The target was the Tat pathway signal protein from Caulobacterales.

Target sequence: MTSRRSLLILAAALAAAPPLARAEEQKKKGGGLTYLQLQTLSATVLRGDGRRGVMTVEVGVDIPNNGLRARAQISQPRLRAAYVQALQTYASGLGPGAPPDADYISRMLQTETDHVLGGPGGKLLLGTILIN

Starting minibinder sequence: GSEYEQVPVKDLEEAAKRIKKSGFYEAFKEMLKEALKSPADAPILIILPVKPNGRFLYAEVSKEEVRELLEALLNA

Backbone model:
């Protein structure tokens, strides 16, 4: 197998629903096969000058179990709704210009993941947080 | 709360290359593109998902620095 760059995985990771595009080579073990990338989350925050800003958060979920992952794919709209609601509730409590608590956000979204999936088994992965 | 280590934008570029193999790299580039569309000229805060010393790396950057960062990532 060629040592191709993971460009295919990065491109596929931008899709909200995982495509079957890797199907013919997708019997191979790897983190990408158990990982679901979600569309980036957004929430309104107050900036230090009191104006409105936008907090943008990258998220994904790693789900090793095949059956649970299939259910999670079907439940992606529920996952997104729960994440957006939780993130906005958190962001609304931040003071003007306050830095977000990345570890708390990770725990909060993990709780939402477990709730939507009906138990443990999906590991929430938090990516970049950007505030403008 | 979380602990943060402020870094210059150059170190942010190097740290972003380490996530190049993950699903977050393309999303990061889209986040930068979207940030550039904002009319605000306030500093942009970026927190990367890396904790080399137990602290998240973050940078406070101008829109011009975001533009430069995005160009560097697109040409990499």
């Amino acid at each position: 197998m060629t040592s191709r760059r993971s460009l295919l995985i990065l491109a596929a990771a931008l899709a909200a629903a995982p495509p079957l595009a890797r199907a013919e080579e997708q019997k191979k073990k790897g983190g990408g096969l158990t990982y679901l990338q979600l569309q980036t989350l957004s929430a309104t925050v107050l900036r230090g000058d009191g104006r409105r800003g936008v907090m943008t958060v990258e998220v994904g979920v790693d789900i090793p179990n095949n059956g649970l992952r299939a259910r999670a794919q079907i439940s992606q709209p529920r996952l997104r709704a729960a994440y957006v609601q939780a993130l906005q509730t958190y962001a609304s409590g931040l003071g003007p210009g306050a830095p977000p608590d990345a570890d708390y956000i990770s725990r909060m979204l993990q709780t939402e993941t477990d709730h939507v999936l009906g138990g443990p088994g999906g590991k929430l992965l938090l990516g970049t947080i950007l505030i403008n | 709360g979380s602990e943060y280590e402020q870094v210059p934008v150059k170190d942010l570029e190097e740290a972003a290359k380490r996530i190049k193999k993950s699903g977050f790299y393309e999303a990061f580039k889209e986040m930068l593109k979207e940030a550039l569309k904002s009319p605000a000229d306030a500093p942009i805060l970026i927190i990367l998902p890396v904790k080399p010393n137990g602290r998240f790396l973050y940078a406070e950057v101008s829109k011009e620095e975001v533009r430069e960062l995005l160009e560097a990532l697109l040409n990499a």

All structures and effects on binding described here were computed, and none was measured.

The first variant, Y4F/F28Y/L32E/I47R, was expected to hurt binding severely. It could not be placed reliably on the target, so only the old contacts offered clues. Binder Tyr4 had hydrogen-bonded to the backbone of target Pro100 and Ala102, while binder Phe28 and Leu32 lay by target Thr128 and Leu130. Ile47, on the binder's first strand, had paired backbones with target Ile129 and rested against it and Pro100. Removing the tyrosine hydroxyl or bringing charges to nonpolar surfaces could have been costly, but no change could be blamed individually.

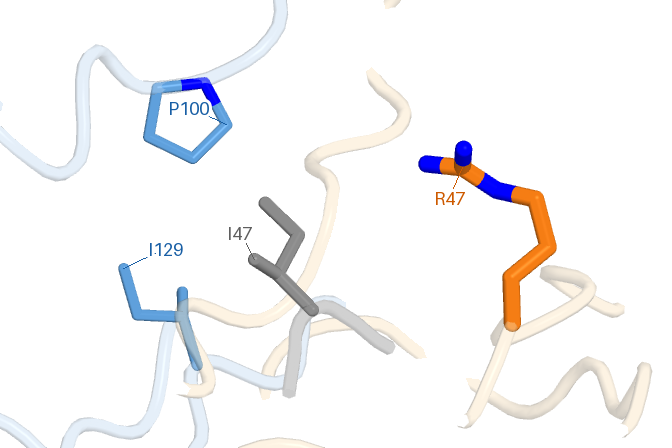
I47R is shown with the variant laid onto the earlier pose, the old side chain in gray, the new one in orange, and target Pro100 and Ile129 in blue. Here and below, any dashes link polar atoms that lie close in one sampled model; a bond that most other predictions lack is treated as absent in the text.

L45R/I47Y/L48I, all on the binder's first strand, was expected to help and became the working design. The pose shifted, but binder positions 45 and 47 kept their backbone pairing with target Ile131 and Ile129. Binder Arg45 lay against target Ile131 as leucine had, and added a hydrogen bond to the backbone of target Gly97. Binder Tyr47 preserved the packing with target Pro100 and Ile129, whereas Ile48 largely withdrew from target Thr128. Elsewhere, binder Asn53 gained a hydrogen bond to the backbone of target Leu124, and binder Lys51 lost its salt bridge to target Asp103. Arginine's long stem and polar tip plausibly suited the site, though the credit belonged to the changes as a group.

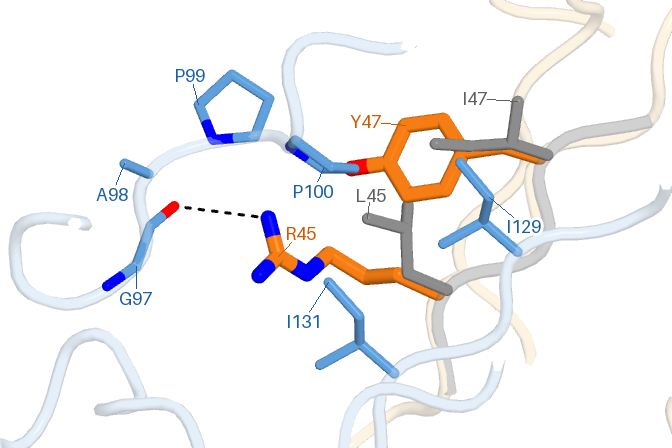
I47Y and L45R are shown near target Gly97, Pro100, Ile129 and Ile131, with the old binder laid onto the new pose.

With F24R/F28L/N53D, binding was expected to stay about the same, and the working design was retained. Phe24, on the binder's second helix, had covered target Gln37, Glu58, Val59 and Leu125 through Gly127. Arginine there formed a salt bridge with target Glu58 and a hydrogen bond to the backbone of target Leu126. Binder Leu28 still met target Thr128 but lacked Phe28's backbone hydrogen bond to target Glu58, and binder Asp53 let go of target Leu124. Gains and losses may have cancelled.

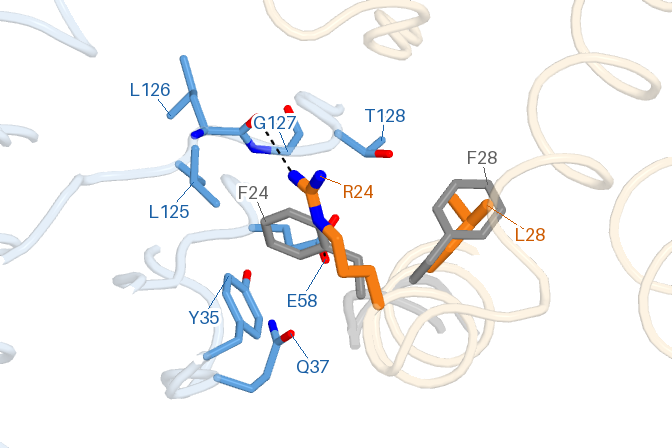
F24R and F28L are shown with target Tyr35, Gln37, Glu58 and Leu125 through Thr128.

E3I/F28M/R45M/I48K was expected to hurt badly. Binder Met45 held on to target Ile131 but could not supply arginine's hydrogen bond to target Gly97. The pose moved, and the other new residues met the target's N-terminal segment: binder Met28 and Lys48 left target Thr128 for Leu14 and Ala16, and binder Ile3, at a previously free position, grazed target Ile9 and Ala13. Binder Ser2 also lost hydrogen bonds to target Asp101 and Ala102. The new contacts apparently did not repay these losses.

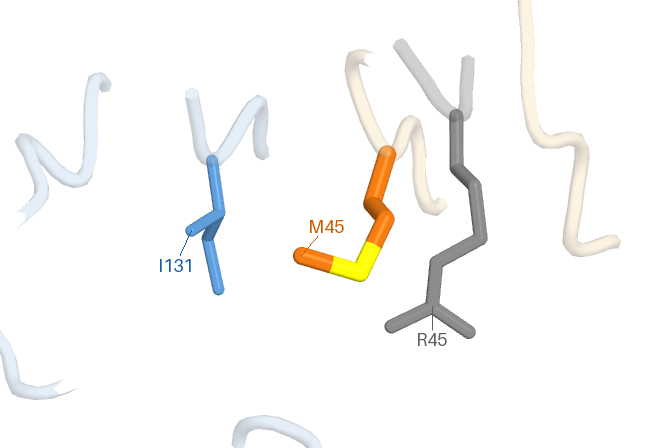
R45M is shown beside target Ile131, with the old binder laid onto the new pose.

R18L/R45V/R55V was likewise expected to hurt a great deal. Binder positions 18, in the first helix, and 55, in a loop, had no lasting contact with the target before or after. Binder Val45 maintained backbone pairing with target Ile131, but lost both the packing there and the bond to target Gly97. Valine generally suits strands, yet it was probably too short for this site. The variant also removed three positive charges, which may have mattered separately.

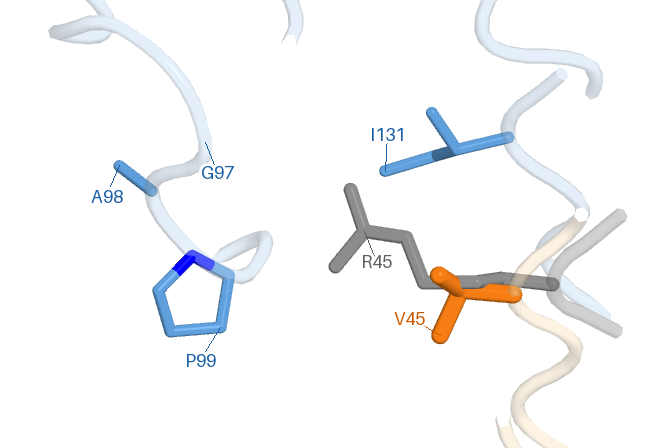
R45V is shown with target Gly97, Ala98, Pro99 and Ile131.

The single change P49T, on the binder's first strand, was expected to hurt. Proline had sat against target Gly127. Threonine contacted target Ala102 and Ile129 and hydrogen-bonded to the backbone of Leu126 and Gly127. Against these local gains, binder Tyr4 lost its hold on target Ala102, and binder Asn53 its bond to target Leu124. Proline's rigid ring may have maintained a backbone shape that served the wider interface better than the added hydrogen bonds did.

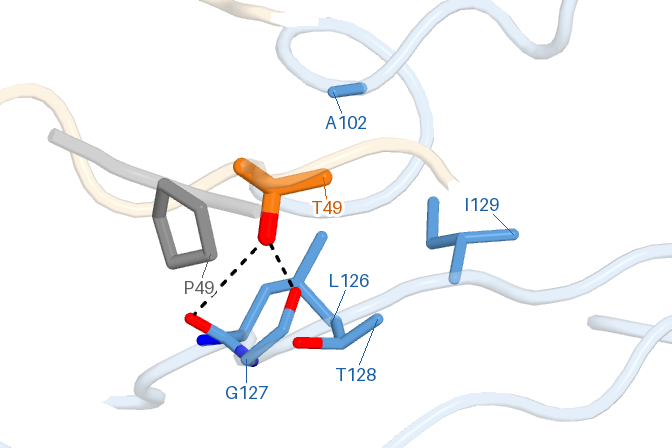
P49T is shown with target Ala102 and Leu126 through Ile129.

Combining G1V/F24Y/A35H/L57Q was expected to hurt substantially. Binder Tyr24 stayed on target Leu125 and Gly127 and reached Tyr35, but gave up phenylalanine's contacts with target Gln37, Glu58, Val59 and Leu126. Farther along the same helix, binder Ala35 had fitted against target Leu130, while histidine only brushed target Asn132, suggesting little room for a large ring. Binder Val1 stayed at the fringe, like the glycine before it, and position 57 on the second strand remained off the interface. The helix changes were the likelier causes, although a polar residue at 57 could have disturbed the binder's fold.

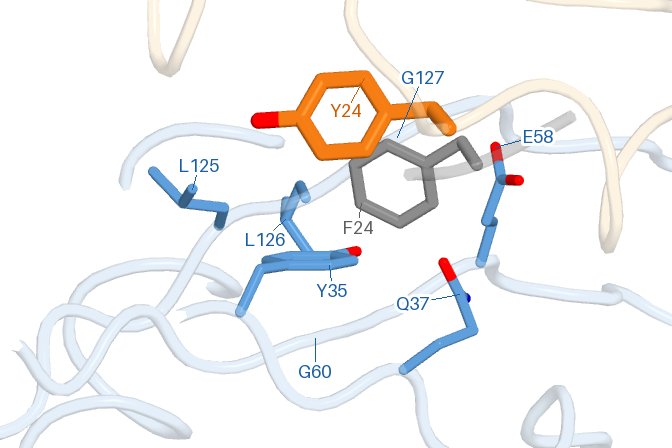
F24Y is shown with target Tyr35, Gln37, Glu58 and Leu125 through Gly127.

E3S/R45Q/N53D was expected to hurt binding greatly. Binder position 3 stayed clear of the target. Binder Gln45 retained only its backbone pairing with target Ile131, so being polar was seemingly not enough to replace arginine's packing and its reach to target Gly97. Binder Asp53 again lacked the bond to target Leu124, consistent with the loss of asparagine's hydrogen-bond donor, and binder Phe56 came away from target Leu126.

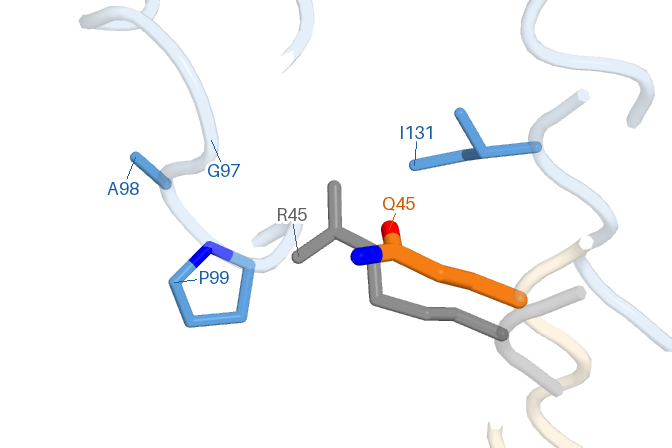
R45Q is shown with target Gly97 through Pro99 and Ile131.

For R18V/R45L/P52H, the expectation was that it would hurt. Returning binder position 45 to leucine preserved pairing and packing with target Ile131 but gave up the bond to target Gly97. In a shifted pose, binder loop residue 52 exchanged proline's glancing contact with target Leu125 for histidine's packing against target Ser6 and Leu10, while binder position 18 stayed unengaged. The setback was smaller than in the valine and glutamine variants, but keeping the packing was no guarantee, since the methionine variant had kept it too.

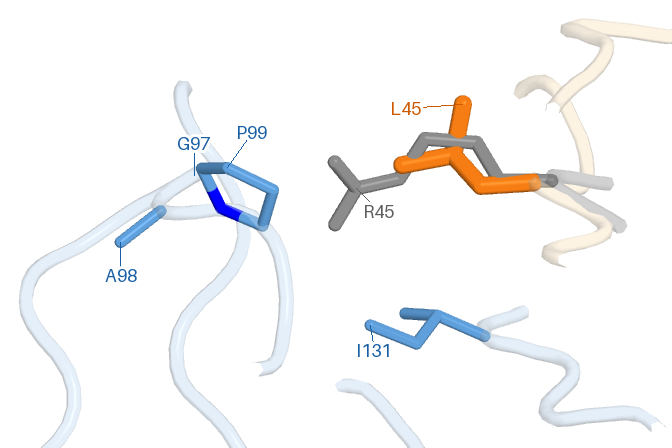
R45L is shown alongside target Gly97, Ala98, Pro99 and Ile131.

R55Q on its own was expected to hurt. Arg55, in a binder loop, had made no persistent target contact, and glutamine merely skimmed target Leu7. The pose nevertheless moved, costing binder Ser2 its backbone hydrogen bond to target Asp101 and binder Asn53 its bond to target Leu124. Contacts at the changed position did not explain the result, and an indirect effect through charge or loop shape was possible.

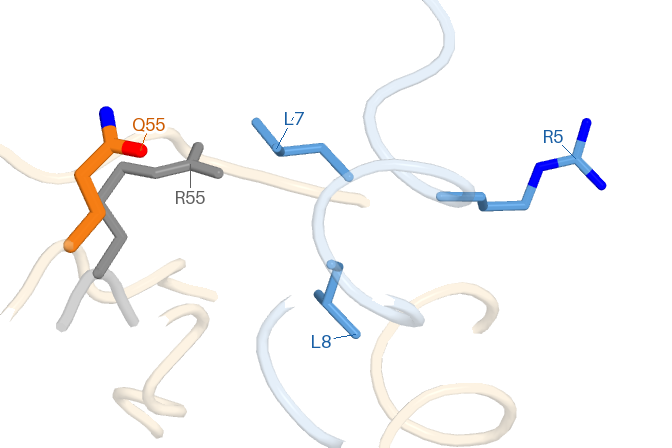
R55Q is shown with target Arg5, Leu7 and Leu8.

The variant K21R/M31L/L57A was also expected to hurt. Met31, on the binder's second helix, had stretched across target Thr40, Thr56, Glu58, Thr128 and Leu130. Leucine kept all but Thr40, perhaps because a branched side chain reaches less far than flexible methionine. Binder Arg21 picked up only a faint contact with target Gly31, and binder Ala57 stayed off the interface, though it may have weakened packing within the binder. Binder Asn53 once more lost its bond to target Leu124.

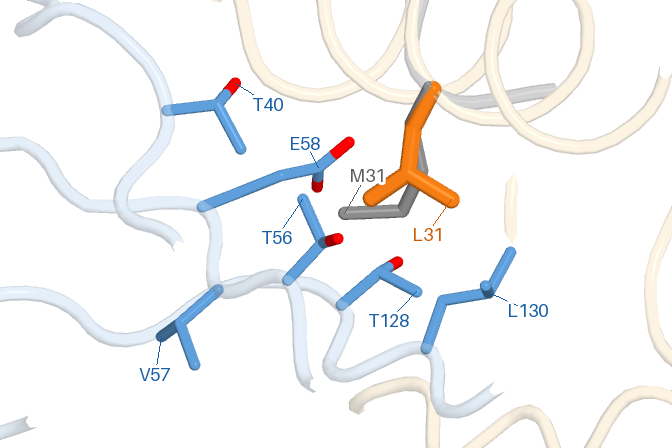
M31L is shown with target Thr40, Thr56, Val57, Glu58, Thr128 and Leu130.

Made alone, F24R was expected to help, and it joined the working design. The broad packing of binder Phe24 gave way to a salt bridge with target Glu58 and hydrogen bonds to the backbone of target Leu125 and Leu126, while the new residue's own backbone bonded to target Gln37. An acid beside available backbone carbonyls seemed better matched by arginine than by an aromatic ring. Since F24R/F28L/N53D had been neutral on the same background, F28L, N53D or both had probably offset this benefit. As the pose shifted, the bond from binder Asn53 to target Leu124 vanished here too, so its loss alone was a poor explanation for earlier setbacks.

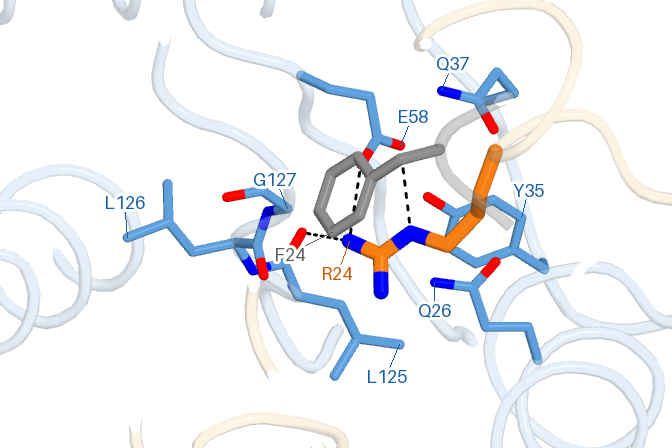
F24R is shown with target Gln37, Glu58, Leu125, Leu126 and neighboring residues.

Against this new working design, M31Q/N53I/E64Y was expected to hurt severely. Binder Met31 had now been lying across target Thr40, Thr56, Val57, Thr128 and Leu130, but in the altered pose glutamine only grazed target Gly118. Binder Ile53 moved from the vicinity of target Leu124 to His115, and position 64, on the binder's third helix, remained out of contact. The salt bridge between binder Arg24 and target Glu58 broke. A polar amide may have been a poor fit for methionine's largely nonpolar seat, though that change was not tested alone.

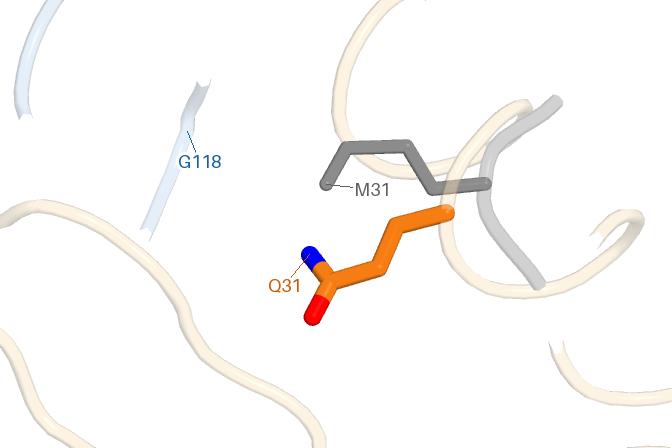
M31Q is shown near target Gly118, with the old binder laid onto the new pose.

Q6V, in the binder's N-terminal loop, was expected to hurt. Neither glutamine nor valine engaged the target consistently, yet the pose shifted and binder Arg24 lost its hydrogen bond to the backbone of target Leu125. The contacts gave no clear reason for the outcome.

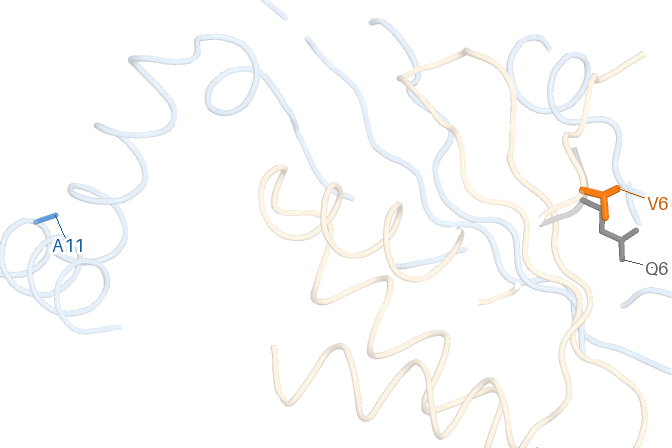
Q6V is shown with target Ala11.

Together, M31L/I46V/E64W/E65S were expected to hurt by a wide margin. Binder Leu31 again fell short of target Thr40 and also missed Val57. Val46, on the binder's first strand, still met target Leu130 as isoleucine had, and binder positions 64 and 65 stayed away from the target. With the pose displaced, binder Arg24 lost its bonds to the backbone of target Leu125 and Leu126. Shorter side chains around target Leu130 might have changed how the helix sat, but effects from the binder's third helix could not be excluded.

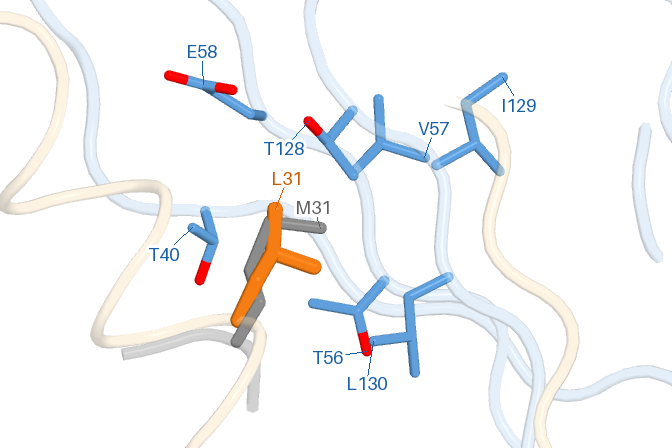
M31L is shown with target Thr40, Thr56 through Glu58 and Thr128 through Leu130.

G1Q/S2P/K17R/A40N was expected to help, and all four changes were carried forward. Binder Ser2 had hydrogen-bonded with target Asp101, Ala102 and Asp103, whereas proline nestled against target Pro99 and Asp101. In another binder loop, Asn40 turned alanine's slight contact with target Arg47 into a hydrogen bond. Binder Gln1 lost glycine's marginal contacts, and position 17 on the first helix stayed off the interface. The pose shifted, and binder Arg24 kept its salt bridge while losing the bond to target Leu125. A stiffer N-terminus or the new bond from Asn40 could have accounted for the gain, but neither was isolated.

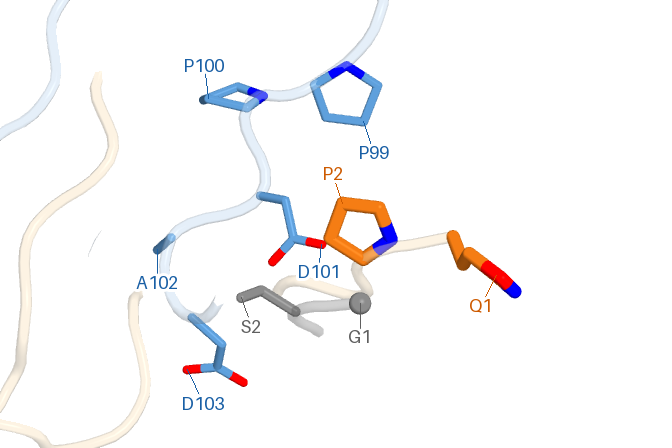
S2P and G1Q are shown with target Pro99 through Asp103.

That variant was the best design overall, and it was predicted to bind far better than the start. It carried G1Q/S2P/K17R/F24R/A40N/L45R/I47Y/L48I.

Final sequence: QPEYEQVPVKDLEEAARRIKKSGRYEAFKEMLKEALKSPNDAPIRIYIPVKPNGRFLYAEVSKEEVRELLEALLNA

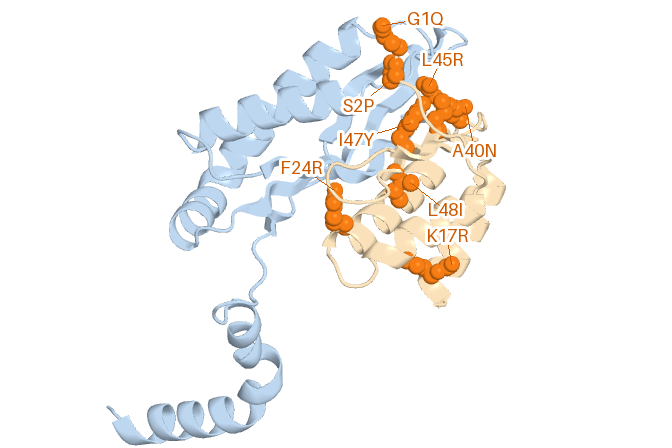
The whole final complex is shown with the target in pale blue, the binder in pale orange and side chains that differ from the start as orange spheres.

The predictions favored a binder strand paired with the backbone of target Ile129 and Ile131. On that strand they favored arginine at 45, long enough to lie along target Ile131 and donate a hydrogen bond to Gly97. Every variant that replaced it fared worse, although each carried other changes. Binder position 47 accommodated isoleucine or tyrosine against target Pro100 and Ile129, binder Ile44 and Ile46 covered target Leu130, and proline was preferred to threonine at 49.

On the binder's second helix, the clearest predicted gain was arginine at 24, facing target Glu58 and the backbone of Leu126. The rest of that face did best as nonpolar side chains: binder Phe28 on target Thr128, flexible Met31 spanning target Thr40 to Leu130 across the surface, and small Ala35 beside target Leu130. Around the edges, the favored design set binder Pro2 and Tyr4 against target Pro99 through Ala102, binder Phe56 against target Ala102 and Leu126, and a hydrogen-bonding Asn40 against target Arg47.

The predictions disfavored variants with shorter or polar replacements for binder Met31, uncharged replacements for Arg45, or new charges at binder positions 32, 47 and 48, though all of these came in combinations. They also favored leaving binder Gln6 and Arg55 in place, even though neither held on to the target directly.